Researcher: The target is a dinitrogenase iron-molybdenum cofactor biosynthesis domain-containing protein from Clostridium.

Target sequence: MIDRRAYVNYKVAVASSDGKFVNEHFRKASQFYIYKVEDGNYEFMELRKVDDIFCCEKEGHYDKILSIVKHLSGCRIVLVSQIGREAAVFLNRNGIEAFDINQSIDEALEKLIKYYSRIDKINKPCN

Starting minibinder: MSPRARRAIRLYRRARRELRKLGGKTELSREAIIIYRQALFALELLEDELPGLVRNLRRKLRKFARVVREIEAQ

Predicted structure:
């Protein structure tokens, strides 16, 4: 039987203003570059622009976080230059893992893939 | 010490502190698990710069891996 972990297939949202660097704070993110990760490789899928102009007179940072999370549909991970703990907890409750990283998108995705490969090895069944 | 190294050590210390409190309890804060995973990711970022330190800190964090797995499986 094939180990399903070796074929993990997931989407990563990257907060970036230029499509080259992970350079936007979570709550200030204007757009997300969406990547598909499959079998240790990644491929750009689409750009999602954050549109919060429809939030008529919403207040509180939870409304902002919720608005952003709606643009992360289908993503398991979000990469940002900075995220507060409250937002990270909220994302986690919605099935989204958040990491702070301040590097190029290519470097960040490579490190993310390595991280999950290492995590999968830790989860190997005991004999 | 580099900013990446300072962050990795800070996250390691917080993760260790929060995870020691768990001791098998199940009502645990989701926050402790988030910090644990953020520490592991920070070590991945640091590995090229200080591989010996990263190896040492990963070894110290491994003792919590089973507790985290069990809590996440619930």
């Amino acid at each position: 039987m094939i180990d399903r972990r070796a074929y993990v297939n997931y989407k990563v949202a990257v907060a970036s203003s230029d499509g080259k660097f992970v350079n936007e704070h979570f709550r200030k993110a204007s757009q997300f570059y969406i990547y598909k990760v499959e079998d240790g490789n990644y491929e750009f899928m689409e750009l999602r622009k954050v549109d919060d102009i429809f939030c008529c007179e919403k207040e509180g940072h939870y409304d902002k976080i919720l608005s952003i999370v709606k643009h992360l549909s289908g993503c398991r991970i979000v990469l940002v230059s900075q995220i507060g703990r409250e937002a990270a907890v909220f994302l986690n409750r919605n099935g989204i893992e958040a990491f702070d990283i301040n590097q190029s998108i290519d470097e960040a995705l490579e490190k993310l893939i390595k991280y999950y490969s290492r995590i999968d090895k830790i989860n190997k069944p005991c004999n | 010490m580099s900013p990446r190294a300072r962050r990795a050590i800070r996250l390691y210390r917080r993760a260790r502190r929060e995870l020691r409190k768990l001791g098998g309890k199940t009502e645990l804060s989701r926050e402790a698990i988030i910090i644990y995973r953020q520490a592991l990711f920070a070590l991945e970022l640091l590995e090229d710069e200080l591989p010996g330190l990263v190896r040492n800190l990963r070894r110290k964090l491994r003792k919590f891996a089973r507790v985290v797995r069990e809590i996440e499986a619930q």

All structures and binding changes here are computed predictions, not measurements.

The first candidate makes four binder substitutions: Glu31Val, Phe41Leu, Leu45Met and Glu47His. On the target, Glu31 touches Arg85, Phe41 nestles among Phe99, Ile101, Leu112 and Tyr115, Leu45 meets Ile101 and Lys111, and Glu47 pairs with Arg118. Would these be expected to raise or lower binding?

Modeller: Lower it sharply, most likely. No reliable binding arrangement emerges. Shrinking the aromatic side chain and removing two acids could each hurt, but their effects can't be separated.

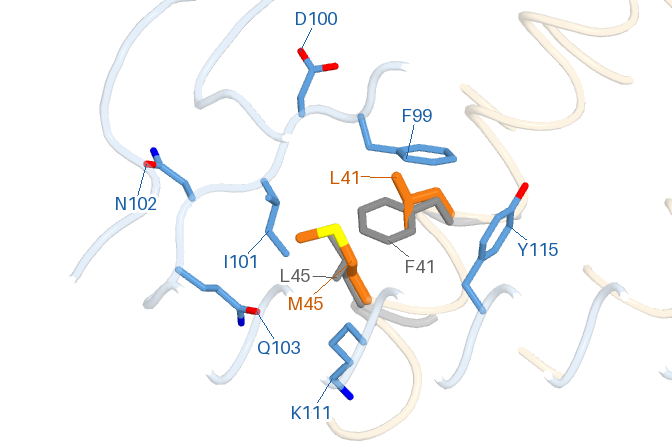
Phe41Leu and Leu45Met are overlaid on the parent's pose near target Phe99, Ile101, Lys111 and Tyr115, with old side chains gray, new ones orange and target residues blue. These views use one predicted model apiece and draw its polar contacts as dashes; the discussion ignores those that don't recur across predictions.

Researcher: Lys21, in the binder's first helix, has no lasting target contact. Tell me whether Lys21Glu affects binding.

Modeller: It doesn't appear to in the prediction. Glu21 also stays clear of the target, which probably explains why the charge reversal is tolerated. The parent sequence stays.

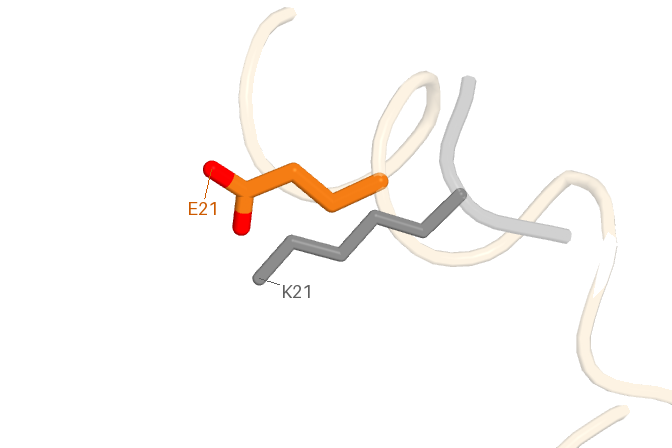
Lys21Glu is shown with the old binder overlaid on the new pose and no target residue close enough to draw.

Researcher: Glu44, in the second helix, lies against target Lys114 and Tyr115 and forms a salt bridge with Arg118. Does Glu44Gln tend to improve or spoil binding?

Modeller: It tends to spoil predicted binding. Gln44 keeps the packing but offers Arg118 only a hydrogen bond. Since the shapes are so similar, the negative charge probably matters on this basic patch.

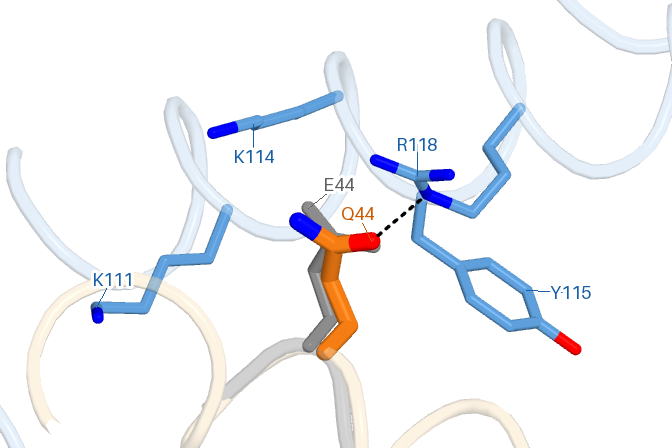
Glu44Gln is shown beside target Lys111, Lys114, Tyr115 and Arg118.

Researcher: Arg58, in the third helix, rests against target Arg118 despite their like charges. Does Arg58Glu do anything to binding?

Modeller: Yes, it greatly weakens predicted binding. Glu58 does form a salt bridge with Arg118, while binder Arg30 loses its packing against target Asn92. The contacts don't really explain so large a loss, but an added charge pair is no guarantee of a gain.

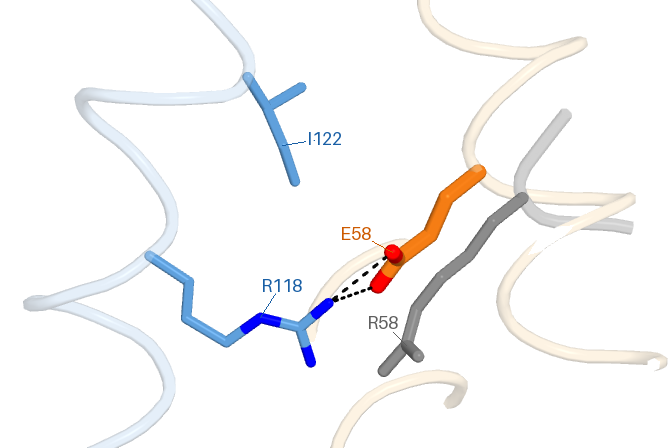
Arg58Glu is shown with target Arg118 and Ile122.

Researcher: Now take Glu31Asp, Arg37Leu, Glu47Phe and Arg69Tyr together. The original residues touch target Arg85, Glu97, Arg118 and Asn123 respectively, with Arg37 and Glu47 making salt bridges. Should binding rise or fall?

Modeller: It is predicted to fall steeply, and the binder finds no convincing placement. Trading two salt bridges for hydrophobic side chains is a plausible cause, though no single substitution can be blamed.

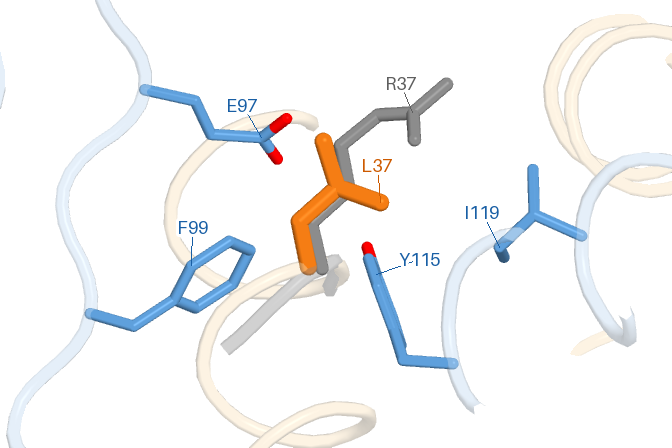
Arg37Leu is overlaid on the parent's pose near target Glu97, Phe99, Tyr115 and Ile119.

Researcher: Leu45, in the second helix, touches target Ile101 and Lys111. Does Leu45Val on its own affect binding?

Modeller: It seems to: predicted binding improves, and this becomes the parent sequence. Val45 keeps both contacts, while binder Phe41 now reaches target Lys111 and binder Arg4 meets target Gln103. The shorter side chain may let the helix settle more snugly.

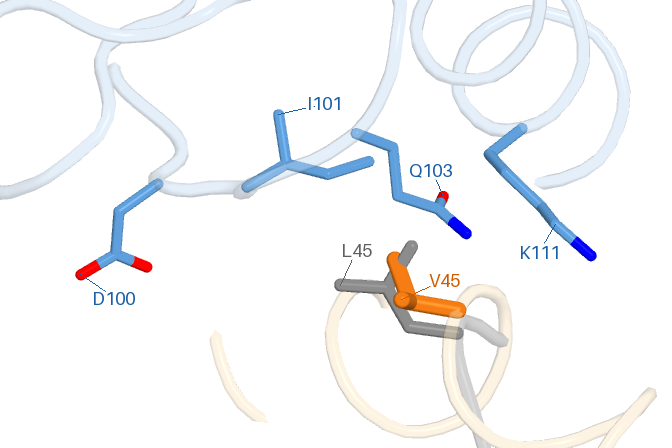
Leu45Val is shown with target Asp100, Ile101, Gln103 and Lys111.

Researcher: Binder Arg37 forms a salt bridge with Glu97, on a target strand. Would Arg37Phe improve or spoil binding?

Modeller: It spoils it badly in the prediction. The binder adopts a different pose, with Phe37 against target Tyr115, Arg118 and Ile122. A ring can't replace the charge pair, which probably helps hold the helix in register.

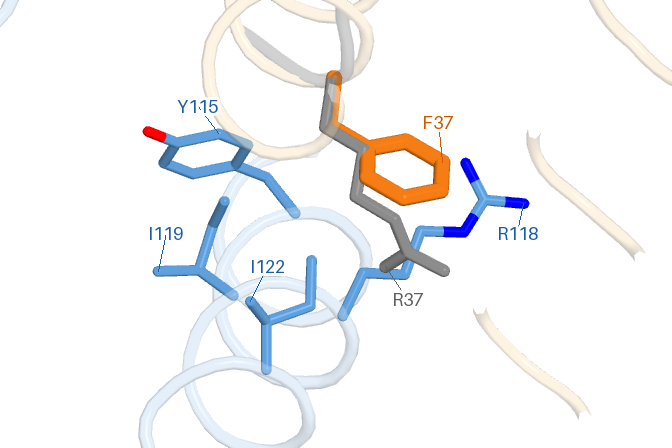
Arg37Phe is shown with the old binder overlaid on the new pose, near target Tyr115, Arg118, Ile119 and Ile122.

Researcher: The next candidate combines Arg7Leu, Glu47Met, Arg58Lys and Glu72Lys. Arg7 pairs with target Asp100, Glu47 and Arg58 both meet target Arg118, and Glu72 has no regular partner. Does this change binding at all?

Modeller: Yes, predicted binding is much weaker. Leu7 loses contact, Met47 only grazes Arg118, Lys58 stays near that like charge without the packing, and Lys72 remains free. The two lost salt bridges are likely contributors, though neither is isolated.

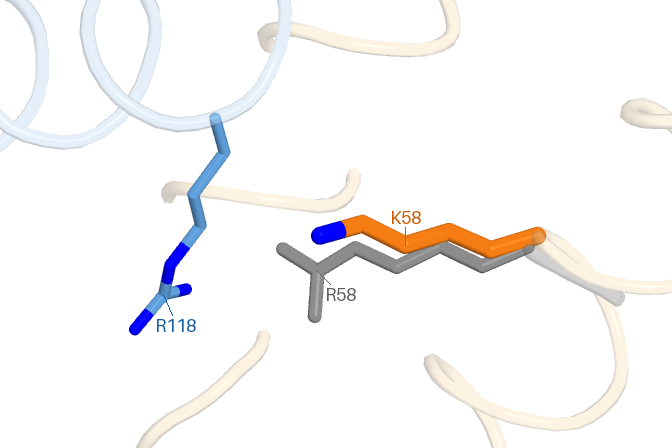
Arg58Lys is shown beside target Arg118.

Researcher: Consider Arg4Tyr, Ile34Val, Arg37Glu and Phe41Leu. On the target, Arg4 touches Gln103, Ile34 sits against Ala88, Val89 and Asn92, Arg37 pairs with Glu97, and Phe41 fills the patch around Phe99 and Tyr115. Is binding expected to go up or down?

Modeller: Far down, most likely, with no dependable complex predicted. Glu37 would face another acid and Leu41 would fill less of the hydrophobic patch, so either could contribute.

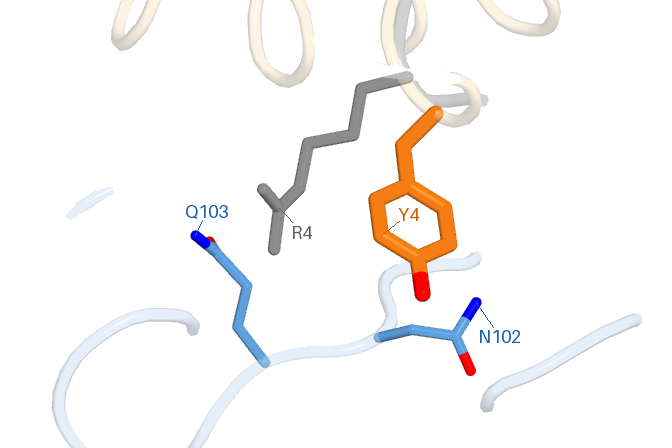
Arg4Tyr is overlaid on the parent's pose near target Asn102 and Gln103.

Researcher: Arg7, in the first helix, makes a salt bridge to target Asp100. Tell me whether Arg7Lys affects binding.

Modeller: It doesn't appear to change predicted binding. Lys7 keeps the bridge and adds a hydrogen bond to the Asp100 backbone, so either basic residue seems to serve. The parent sequence keeps its arginine.

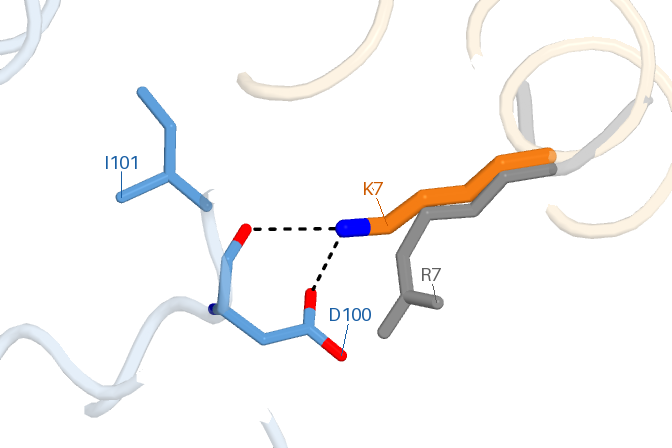
Arg7Lys is shown with target Asp100 and Ile101.

Researcher: Binder Ile34 lies against Ala88, Val89 and Asn92 on a target helix. Does Ile34Val alone tend to help or harm binding?

Modeller: Neither, by the prediction. Val34 touches the same residues, and binder Arg30 gains contact with target Val89. Isoleucine's extra methyl group seems dispensable, and the parent sequence is unchanged.

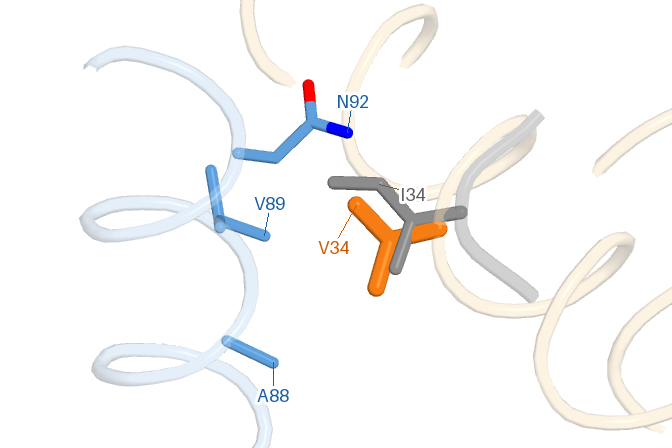
Ile34Val is shown against target Ala88, Val89 and Asn92.

Researcher: Glu27, early in the second helix, pairs with target Arg93. Does Glu27Asp do anything to binding?

Modeller: Not really, it is predicted to be neutral and isn't kept. The shorter Asp27 loses the salt bridge, which suggests that this pair contributes little.

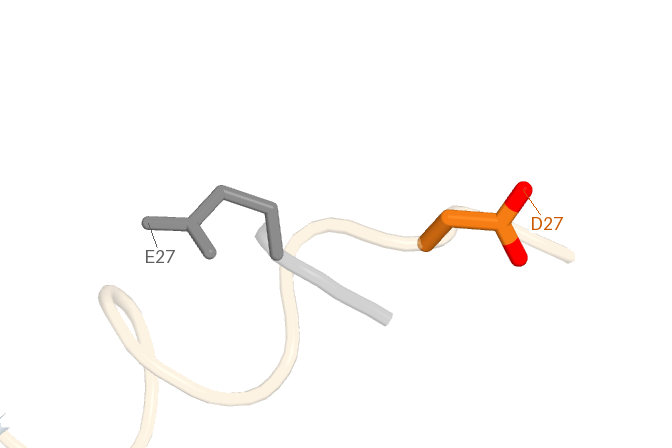
Glu27Asp is shown with the old binder overlaid on the new pose and no target residue close enough to draw.

Researcher: Binder Arg58 still leans against target Arg118. Would Arg58Asp be expected to raise or lower binding?

Modeller: Lower it greatly, most likely. Asp58 makes no lasting target contact. Both acids fare badly here, with or without a salt bridge, so arginine may supply useful packing or balance the binder's nearby acids.

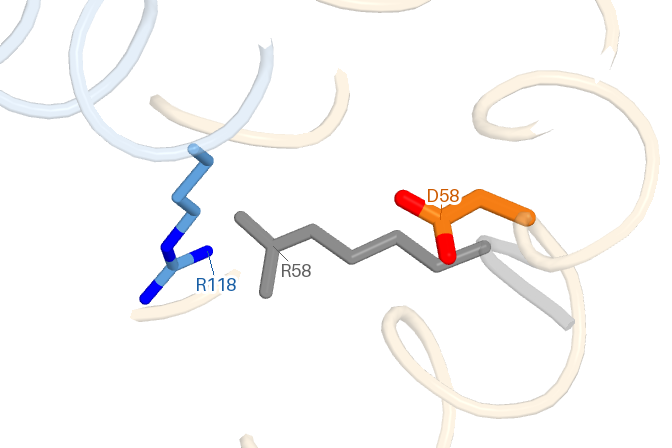
Arg58Asp is shown with target Arg118.

Researcher: Next come Glu18Leu, Lys25Asp, Ile34Val and Val67Thr. Ile34 touches target Ala88, Val89 and Asn92, while the others, in the first helix, a loop and the third helix, have no regular target contacts. Do they affect binding?

Modeller: They seem to: predicted binding improves, and all four enter the parent sequence. Val34 keeps the same partners and the other three remain off the interface. Binder Arg30 gains packing with target Val89, Arg37 with Glu97, and binder Gln38 hydrogen-bonds to the backbone of target Ala98. Ile34Val was neutral alone, so the others may act indirectly through the binder's fold, but the contacts don't settle it.

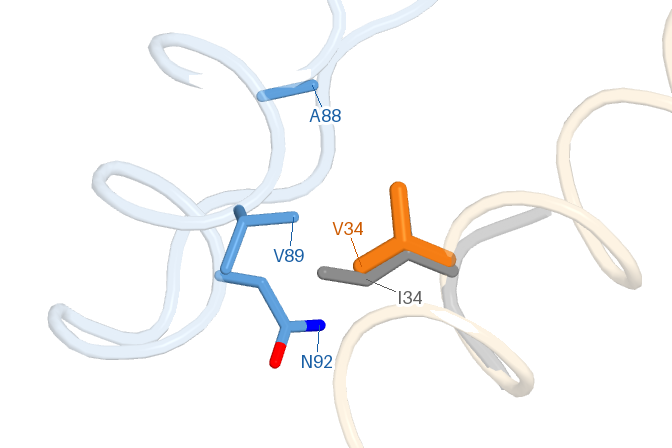
Ile34Val is shown beside target Ala88, Val89 and Asn92.

Researcher: What about Arg7Trp, Glu31Tyr, Arg37Thr and Arg69Trp? The first three positions currently make salt bridges to target Asp100, Arg85 and Glu97, and Arg69 brushes target Ile122 and Asn123. Do they improve or spoil binding?

Modeller: They spoil predicted binding severely. Tyr31 lies against target Arg85 and Val89, but Trp7 and Thr37 only skim the surface and Trp69 makes no stable contact. Losing three charge pairs together is the likely reason.

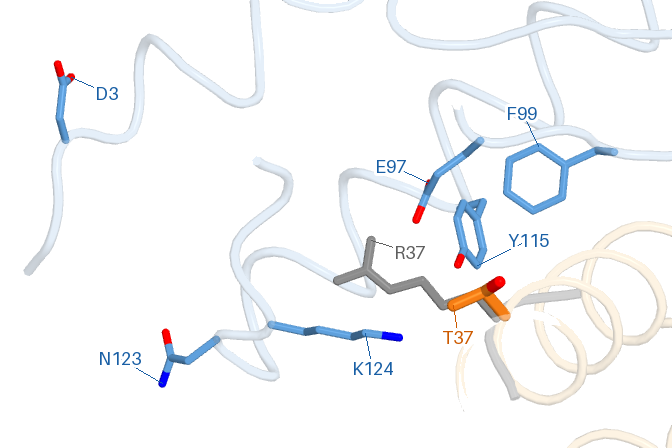
Arg37Thr is shown near target Glu97, Phe99, Tyr115 and Asn123.

Researcher: Binder Glu31 touches target Val89 and both lies against and pairs with Arg85. Does Glu31Asn alone do anything to binding?

Modeller: Yes, it weakens predicted binding. Asn31 still touches Arg85 but loses the salt bridge and the Val89 contact. Glutamate's charge and reach probably both help.

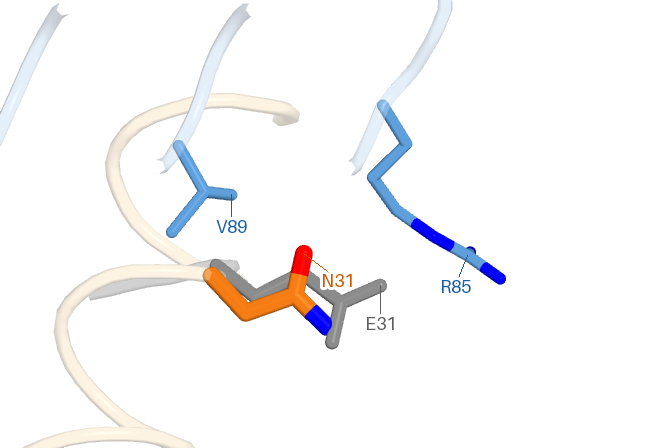
Glu31Asn is shown with target Arg85 and Val89.

Researcher: Binder Gln38 hydrogen-bonds to the backbone of target Ala98 and touches Phe99. Would Gln38Arg raise or lower binding?

Modeller: Neither; predicted binding stays about level, so it isn't adopted. Arg38 hydrogen-bonds to the target's Ile83 backbone, touches Ala88 and Phe99, and pairs with Asp100. Those gains may be offset by the lost Ala98 bond and by binder Arg14 and Arg37 losing their packing against target Arg85 and Glu97.

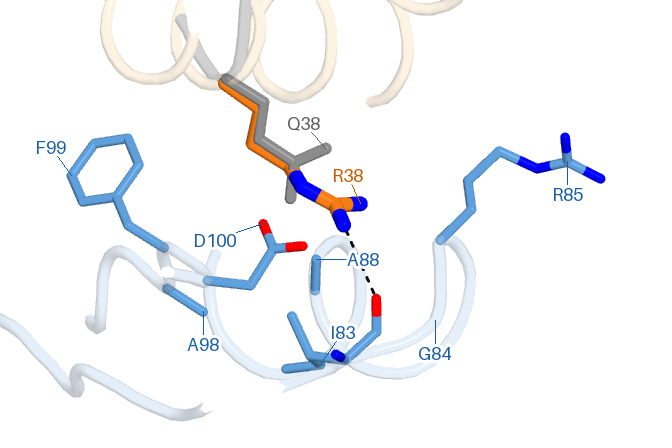
Gln38Arg is shown among target Ile83, Ala88, Ala98, Phe99 and Asp100.

Researcher: Which design comes out best, and what does this target want?

Modeller: The best carries Glu18Leu, Lys25Asp, Ile34Val, Leu45Val and Val67Thr. It is predicted to bind far better than the start, with a confidently modelled interface.

Final sequence: MSPRARRAIRLYRRARRLLRKLGGDTELSREAIVIYRQALFALEVLEDELPGLVRNLRRKLRKFARTVREIEAQ

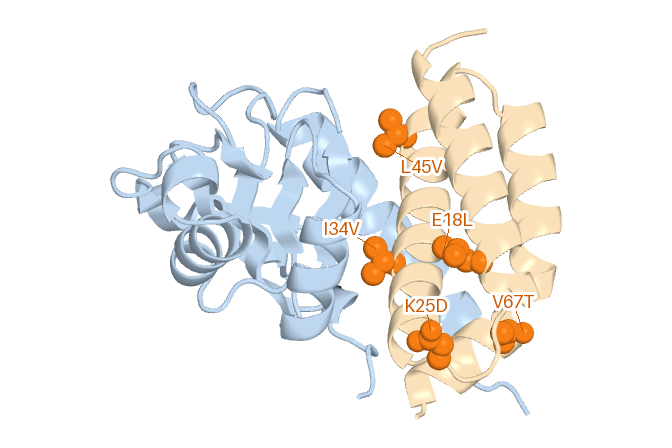
The whole final complex is shown with the target pale blue, the binder pale orange and side chains that differ from the start as orange spheres.

Modeller: The predictions favor a second helix that lays a hydrophobic stripe along the target. Valine or isoleucine suits position 34, against target Ala88 and Val89, and valine beats leucine at 45, against target Ile101. Binder Leu40 and Phe41 cover the patch around target Tyr115. Phe41 looks worth keeping, though it is only ever replaced alongside other substitutions.

Around that stripe, the predictions favor matched charges: binder Glu31 for target Arg85, Arg37 for target Glu97, and Glu44 for target Arg118. Binder Glu47 and Asp48 also pair with target Arg118 and Lys111, though neither is tested alone. Arginine or lysine serves at 7, facing target Asp100, and positions 21, 27 and 38 tolerate the changes tried.

They argue against neutral amides at 31 or 44, an aromatic ring at 37, and removing several salt bridges at once. They also favor keeping Arg58 over an acid, even though it sits beside a positive charge on the target.